# Side-chain changes in an antibody Fv against 5-carboxymethyl-2-hydroxymuconate isomerase

The target was 5-carboxymethyl-2-hydroxymuconate isomerase from Roseobacteraceae: MPHVVIEYAEAHLGEPAITALMQAAYEVCATSGVMQPEDVKVRAIPLRHLLLQGGAESFVHITLSLLAGRTPEQKEGHAIALRTRLTADFPDIDALSIDIRDMDPAAYKNAFGSGERGDRVLV

The starting Fv, numbered sequentially along each chain: VH: EVQLVESGGGLVQPGGSLRLSCAASGFTDDFYEDNWVRQAPGKGLEWVSYISSSGVIIYYADSVKGRFTISRDNAKNSLYLQMNSLRAEDTAVYYCARLTWGGIPIPGIGTTTYWGQGTLVTVSS VL: DIVMTQSPLSLPVTPGEPASISCRSSQSRKKEHRDDLLDWYLQKPGQSPQLLIYLASFRASGVPDRFSGSGSGTDFTLKISRVEAEDVGVYYCMQNIQPKTFGQGTRLEIK

Structure prediction before any mutation:
Amino acid sequence: MPHVVIEYAEAHLGEPAITALMQAAYEVCATSGVMQPEDVKVRAIPLRHLLLQGGAESFVHITLSLLAGRTPEQKEGHAIALRTRLTADFPDIDALSIDIRDMDPAAYKNAFGSGERGDRVLV
Amino acid sequence: EVQLVESGGGLVQPGGSLRLSCAASGFTDDFYEDNWVRQAPGKGLEWVSYISSSGVIIYYADSVKGRFTISRDNAKNSLYLQMNSLRAEDTAVYYCARLTWGGIPIPGIGTTTYWGQGTLVTVSS
Amino acid sequence: DIVMTQSPLSLPVTPGEPASISCRSSQSRKKEHRDDLLDWYLQKPGQSPQLLIYLASFRASGVPDRFSGSGSGTDFTLKISRVEAEDVGVYYCMQNIQPKTFGQGTRLEIK
Repeated sequence: MPHVVIEYAEAHLGEPAITALMQAAYEVCATSGVMQPEDVKVRAIPLRHLLLQGGAESFVHITLSLLAGRTPEQKEGHAIALRTRLTADFPDIDALSIDIRDMDPAAYKNAFGSGERGDRVLV
Repeated sequence: EVQLVESGGGLVQPGGSLRLSCAASGFTDDFYEDNWVRQAPGKGLEWVSYISSSGVIIYYADSVKGRFTISRDNAKNSLYLQMNSLRAEDTAVYYCARLTWGGIPIPGIGTTTYWGQGTLVTVSS
Repeated sequence: DIVMTQSPLSLPVTPGEPASISCRSSQSRKKEHRDDLLDWYLQKPGQSPQLLIYLASFRASGVPDRFSGSGSGTDFTLKISRVEAEDVGVYYCMQNIQPKTFGQGTRLEIK
């Protein structure tokens, strides 16, 4: 149920770079201790049009959405973990930002696909 | 008990090759960031290479780029360093080092880096 | 590569007194960049290195609170509030922006 949405400047991060960035973001989530690794969903949205200040050209913004229940310290720690890893491994990104968002359990529902014992929404 | 054990060091002539191994045991998480770090006799630490848990992200120090290859085999809990075109300045004790995060990283309880005992590589005629 | 310069390179200390070690990076490349990606390591005589401080200021697991780190940007400091005999060894800073680089080391000795 955690959703990692990566918005990035298409002109400045090629396919190998965004693939590696998606994997790094997944690994930070998977080792965080605040979510199940098998539940993490990562996707990337290329942006053709950007207006940035200060001569910045490359851009990455990550929104991590997860069910409410983590403390402010847990969310801050996770945001710093993502920023730390991505700043270290992708030093050419000019503007990097991370936002952690709570999802309302009453408004978020999911289902598993075919064949295997699935997760129940309320369990 | 967590443990990292390096092996594969030895004496080799300039231009030769060696493959170092690092066997990991006792670790309970599935995702680790791993490094090779070397220390020439009587000298300071020099970072050599990094590999992410999936192997997708790899970096090298400029001094070894093109000659050394880091890899991992997660099924065998092993990290490797293939060293080709060895030079006298590659003589060092080689350590593997593994960063573990203790949950939430700020402040992360249990965050530390584990190190092996090192394996000596000597490049000499 | 980012060059990390440590000062002093040799640090004799009387037991019970404070010690301070400086680490300076050759550059900070981005204004919005947080330059707190800095670790401190100790290598005791005959041992493998051990992590003391990560992210400039956080103590690693099992590290006593007499060790503290501070700084940001290009200038970082490791402090030991009261040096003990077991603190003898070589202290290294390492910056974590790829490719990673160590400082040259500071040898701490009891005088």

None of these binders was made or assayed, and all structures and binding effects were predicted.

## Heavy-chain Tyr59 to Lys

The heavy-chain Tyr59 to Lys mutant was predicted to lower affinity sharply relative to the starting design, which served as the template. Tyr59 had packed against target Asp89 and hydrogen-bonded to its backbone. The mutant could not be placed reliably, suggesting that a complementary charge was no substitute for the ring and its hydroxyl.

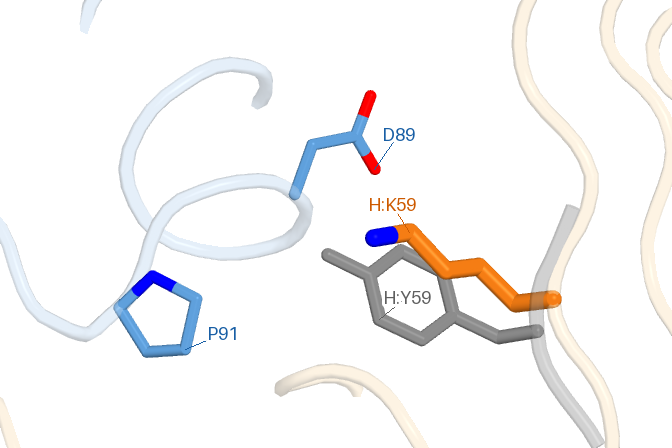
Heavy-chain Tyr59 (gray) to Lys (orange), with target Asp89 and Pro91 in blue. Dashes in these pictures mark polar contacts in a single prediction; a bond that most other predictions lack is treated as absent in the text.

## Light-chain Arg34 to Tyr

Against the template, light-chain Arg34 to Tyr ranked far lower for predicted binding. The arginine had rested against target Arg83, and the mutant gave no dependable complex. A rigid ring may have fitted poorly where a flexible side chain had lain.

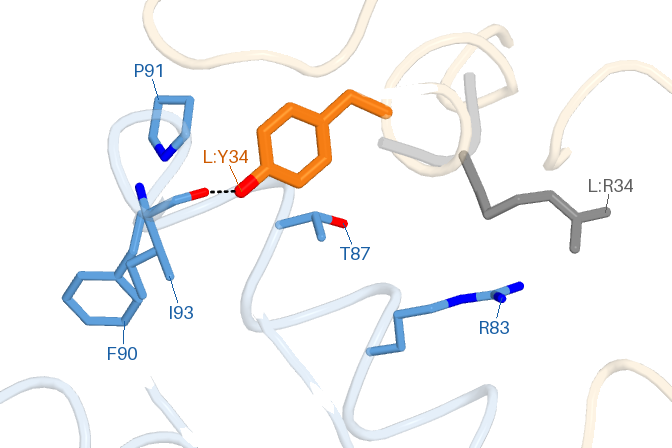
Light-chain Arg34 to Tyr, with target Arg83, Thr87, Phe90, Pro91 and Ile93.

## Light-chain Glu32 to Arg

In a word, the prediction for light-chain Glu32 to Arg was worse. Glutamate had only grazed target Asp94 and Ala95, and arginine found no lasting partner despite the nearby acid. These sparse contacts did not explain the loss.

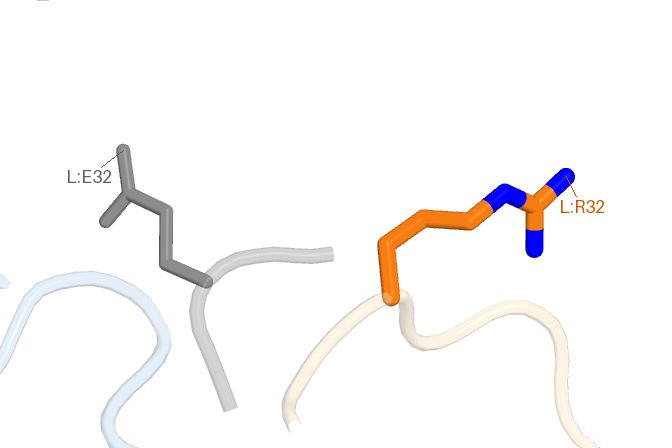
Light-chain Glu32 to Arg, with the old binder laid onto the new pose and no target residue near enough to draw.

## Light-chain Leu37 to Pro

Predicted affinity was severely compromised by light-chain Leu37 to Pro. Leucine had covered Thr84, Thr87 and Ala88 on a target helix, whereas the mutant's placement was uncertain. Proline probably gave up that packing and may also have distorted CDR-L1.

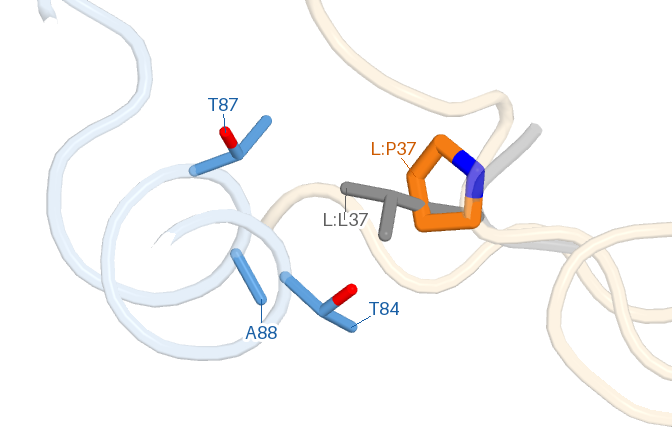
Light-chain Leu37 to Pro, with target Thr84, Thr87 and Ala88.

## Heavy-chain Ile57 to Asp

Heavy-chain Ile57 to Asp was modelled as strongly affinity-lowering. Isoleucine had sat against target Ala20, Asp89 and Phe90, and no trustworthy arrangement emerged for the mutant. A carboxylate was probably ill suited to a partly nonpolar patch that already held an acid.

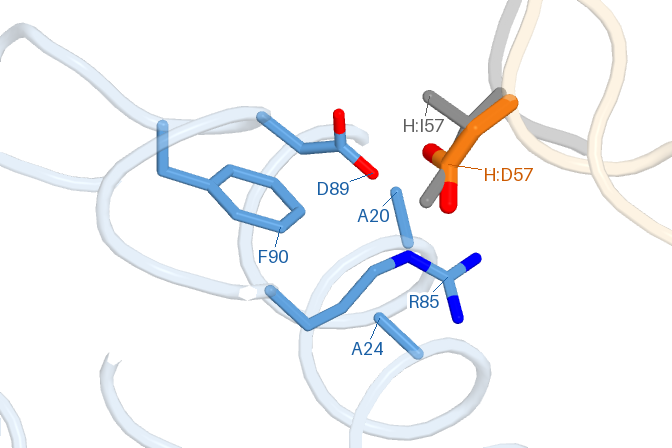
Heavy-chain Ile57 to Asp, laid onto the earlier design's pose, with target Ala20, Ala24, Arg85, Asp89 and Phe90.

## Heavy-chain Tyr59 to Gln

Heavy-chain Tyr59 to Gln ranked far below the template for computed binding. Glutamine could in principle have kept the hydrogen bond to the target Asp89 backbone, but the complex was poorly defined. Together with the lysine result, this suggested that tyrosine's shape and reach mattered.

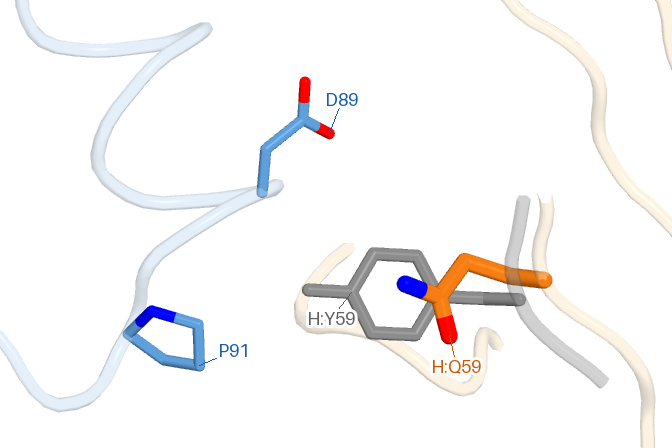
Heavy-chain Tyr59 to Gln, with target Asp89 and Pro91.

## Heavy-chain Ser53 to Tyr

The predicted effect of heavy-chain Ser53 to Tyr was best summed up as neutral. Both residues merely brushed target Glu27, so the ring appeared to be tolerated without adding anything. The template kept serine.

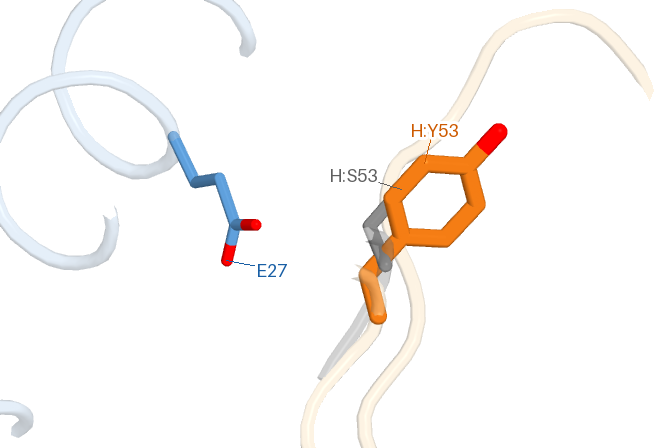
Heavy-chain Ser53 to Tyr, with target Glu27.

## Heavy-chain Ser53 to Asn and light-chain Ile97 to Thr

Modelled affinity was compromised when heavy-chain Ser53 to Asn accompanied light-chain Ile97 to Thr. Asn53 gained a backbone hydrogen bond to target Glu27, and Thr97 touched target Ala88 as well as Pro91. However, heavy-chain Tyr50 lost its hydrogen bond to target Asp89, and heavy-chain Phe31 left target Tyr26. Neither change could be blamed individually.

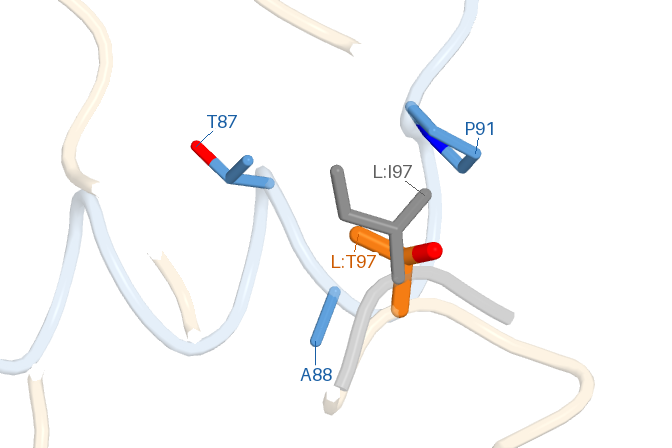
Light-chain Ile97 to Thr, with target Thr87, Ala88 and Pro91.

## Heavy-chain Ser52 to Asp

Heavy-chain Ser52 to Asp was predicted to roughly preserve affinity and was not retained. Serine had skimmed target Arg85, whereas aspartate lay against the like-charged target Glu27. Heavy-chain Tyr50 and Ile57 lost contact with target Asp89, perhaps offset by new CDR-H2 packing against target Thr19 and Gln23.

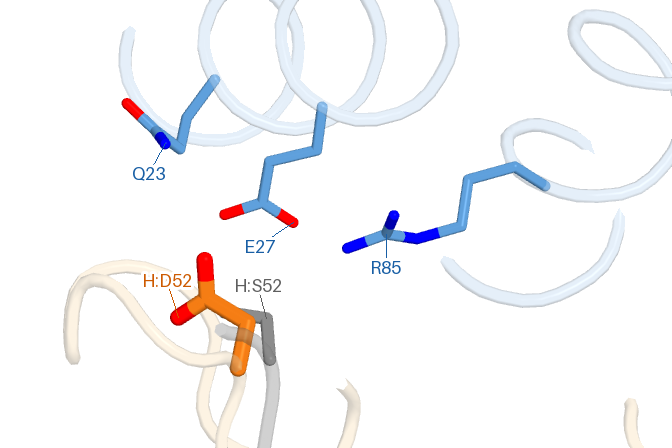
Heavy-chain Ser52 to Asp, with target Gln23, Glu27 and Arg85.

## Heavy-chain Trp101 to Tyr

Heavy-chain Trp101 to Tyr ranked above the template for predicted binding and replaced it. Tryptophan had made no persistent target contact, and tyrosine only just reached target Thr31. The smaller ring may have suited CDR-H3 better, but so light a contact hardly explained the gain.

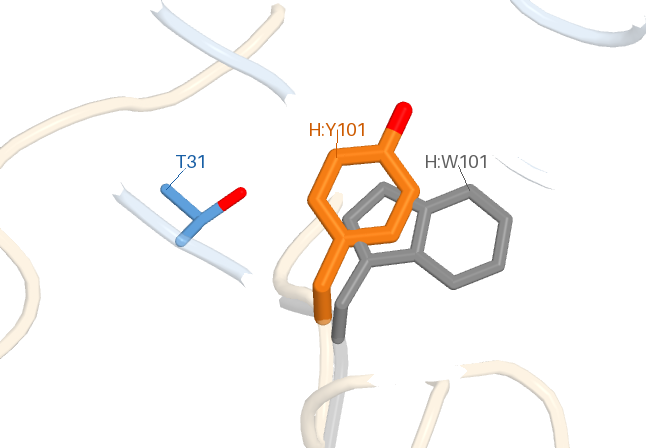
Heavy-chain Trp101 to Tyr, with target Thr31.

## Heavy-chain Pro105 to Leu

Put briefly, heavy-chain Pro105 to Leu was predicted to be far worse. Proline had lain against target Gly77 and Ile80, whereas leucine met target Ser32, Val34, Gln74 and His78. Heavy-chain Glu33 also lost its packing against target Arg85. The new contacts perhaps could not compensate for a less rigid CDR-H3.

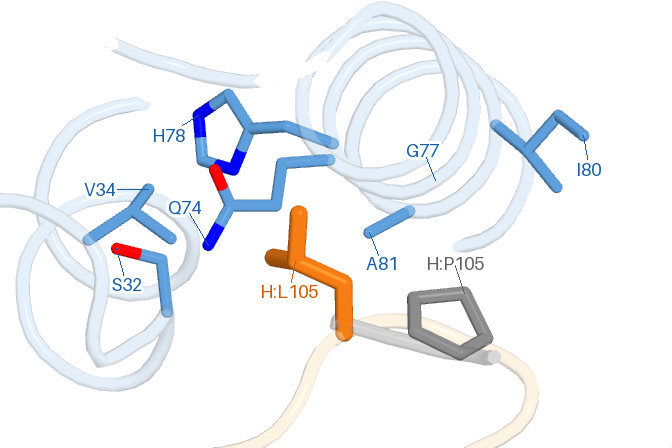
Heavy-chain Pro105 to Leu, with target residues including Ser32, Val34, Gln74, Gly77, His78 and Ile80.

## Heavy-chain Ser53 to Leu and light-chain Leu37 to Gly

Expected affinity fell steeply with heavy-chain Ser53 to Leu plus light-chain Leu37 to Gly, and the binding mode was unresolved. Glycine removed the side chain that had covered target Thr84, Thr87 and Ala88. This agreed with the earlier proline result at that position, although harm from Leu53 near target Glu27 could not be excluded.

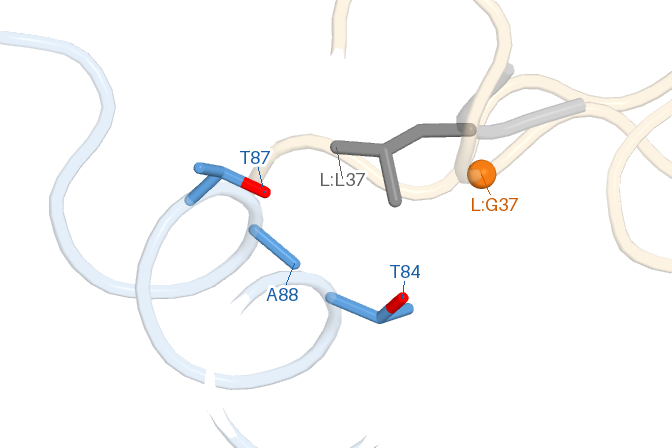
Light-chain Leu37 to Gly, with target Thr84, Thr87 and Ala88.

## Heavy-chain Ser53 to Gly

Heavy-chain Ser53 to Gly was modelled as affinity-enhancing and joined Tyr101 in the template. A glancing contact with target Glu27 became a backbone hydrogen bond, and heavy-chain Ile106 reached target Gly77, although light-chain Lys31 lost its bond to the target Ile93 backbone. Glycine may have eased the loop's approach to Glu27. Asn53 had bonded similarly, but in a poorer mutant carrying a second change.

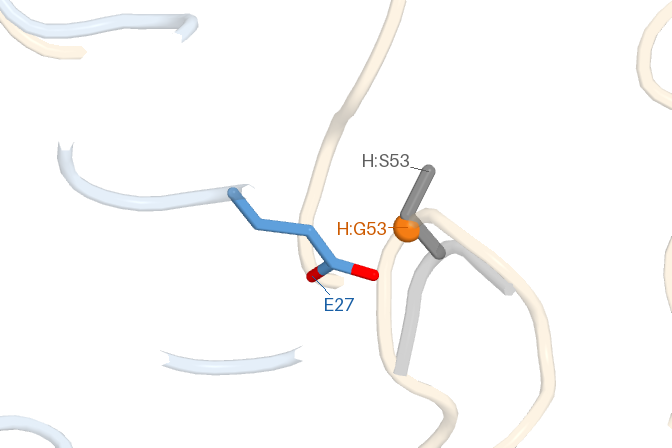
Heavy-chain Ser53 to Gly, with target Glu27.

## Heavy-chain Tyr50 to Arg

Compared with the template, heavy-chain Tyr50 to Arg ranked much lower for predicted binding. Tyrosine had hydrogen-bonded to both target Arg85 and Asp89. Arginine formed a salt bridge with Asp89 but brought positive charge beside Arg85, which lost its own salt bridge to heavy-chain Glu33. That disruption probably outweighed the new pairing.

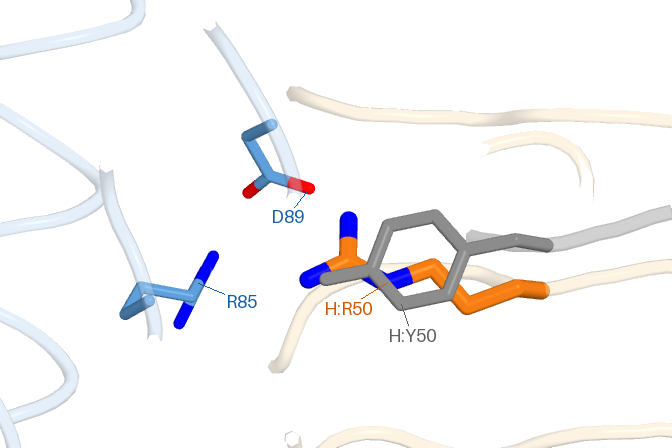
Heavy-chain Tyr50 to Arg, with target Arg85 and Asp89.

## Heavy-chain Ile104 to Asn and light-chain His33 to Glu

Predicted affinity improved with heavy-chain Ile104 to Asn plus light-chain His33 to Glu, and both entered the template. Position 104 exchanged packing against target Gly77 for a faint contact with target Ser32. Light-chain Glu33 grazed target Arg83, whereas histidine had lacked a stable partner. Heavy-chain Pro105 also gained packing against target Val34, Gln74 and His78. A reseated loop or better charge matching may have helped, but neither change was tried alone.

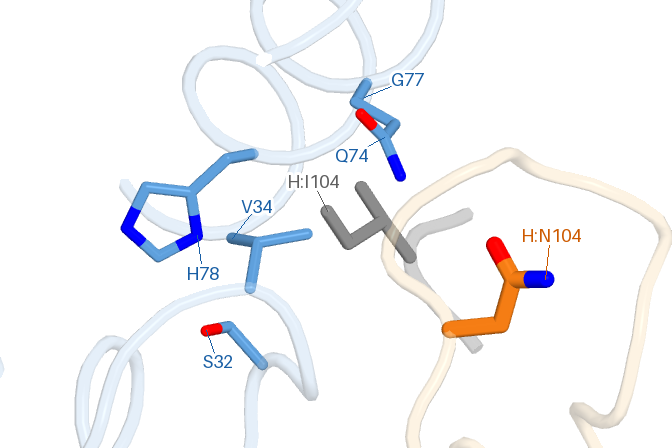
Heavy-chain Ile104 to Asn, with target Ser32, Val34, Gln74, Gly77 and His78.

## Heavy-chain Phe31 to Leu and light-chain Phe58 to Asn

In short, heavy-chain Phe31 to Leu with light-chain Phe58 to Asn was predicted to be worse. Phe31 had spanned target Tyr26, Glu27 and Ala30, whereas leucine met only target Thr31, and heavy-chain Pro105 lost some packing. Neither residue at light-chain position 58 engaged the target consistently. Loss of the Phe31 ring was therefore a plausible cause, though not an isolated one.

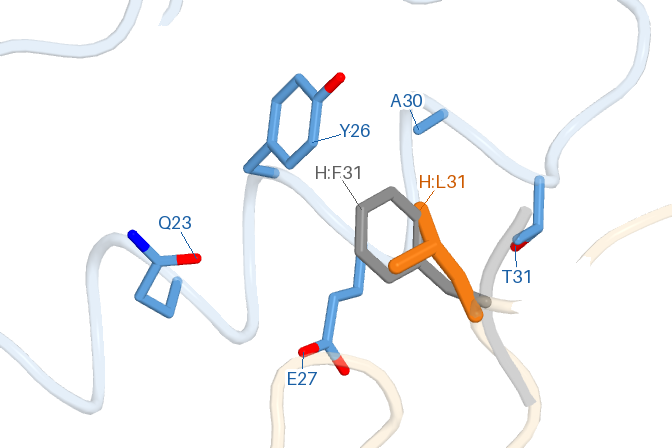
Heavy-chain Phe31 to Leu, with target Gln23, Tyr26, Glu27, Ala30 and Thr31.

## Heavy-chain Glu33 to Gln and Ile106 to Ser

The mutant combining heavy-chain Glu33 to Gln and Ile106 to Ser was computed to lower affinity. Neutral glutamine stayed against target Arg85 without the salt bridge, and the short serine lost isoleucine's contacts with target Glu73 and Gln74. Heavy-chain Tyr50 also lost its hydrogen bond to Arg85. Either change, or both, could have been responsible.

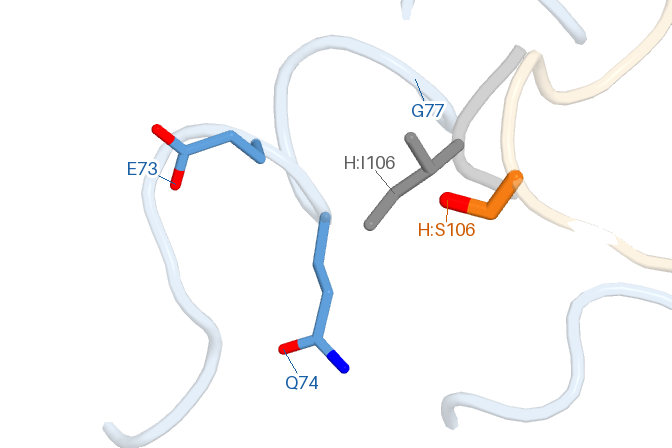
Heavy-chain Ile106 to Ser, with target Glu73, Gln74 and Gly77.

## Final design and target preferences

The best design carried heavy-chain Ser53 to Gly, Trp101 to Tyr and Ile104 to Asn, with light-chain His33 to Glu. It ranked far above the start for predicted binding, and its interface was modelled with confidence.

Final sequence: VH: EVQLVESGGGLVQPGGSLRLSCAASGFTDDFYEDNWVRQAPGKGLEWVSYISGSGVIIYYADSVKGRFTISRDNAKNSLYLQMNSLRAEDTAVYYCARLTYGGNPIPGIGTTTYWGQGTLVTVSS VL: DIVMTQSPLSLPVTPGEPASISCRSSQSRKKEERDDLLDWYLQKPGQSPQLLIYLASFRASGVPDRFSGSGSGTDFTLKISRVEAEDVGVYYCMQNIQPKTFGQGTRLEIK

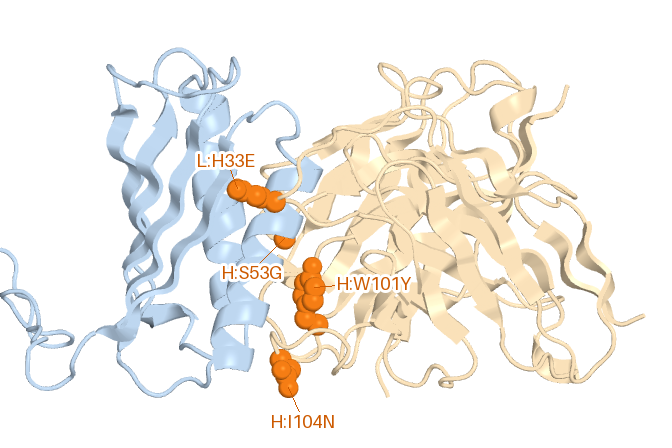
The final complex, with the target pale blue, the binder pale orange and side chains differing from the start as orange spheres.

The predictions favored a polar network around target Arg85 and Asp89: an acid at heavy-chain position 33, tyrosines at heavy-chain positions 50 and 59, and light-chain Gln98, which was never varied. Beside it, they favored nonpolar light-chain Leu37 over target Thr84, Thr87 and Ala88, and the long, flexible light-chain Arg34, which ended up hydrogen-bonded to the target Ile93 backbone.

Along the target helix spanning Ala20 to Ala30, the preferred heavy-chain residues were aromatic Phe31, hydrophobic Ile57 and Gly53, whose backbone bonded to target Glu27. In CDR-H3, the predictions favored Tyr101 and rigid Pro105, with Ile106 packing alongside. Heavy-chain Asn104 and light-chain Glu33 were supported only as a pair, and the evidence for heavy-chain Phe31, Glu33 and Ile106 also came from double mutants.

The predictions argued against trading either CDR-H2 tyrosine for a positive charge near target Asp89, placing an acid at heavy-chain position 57, replacing heavy-chain Pro105 with leucine, or giving up the packing of light-chain Leu37.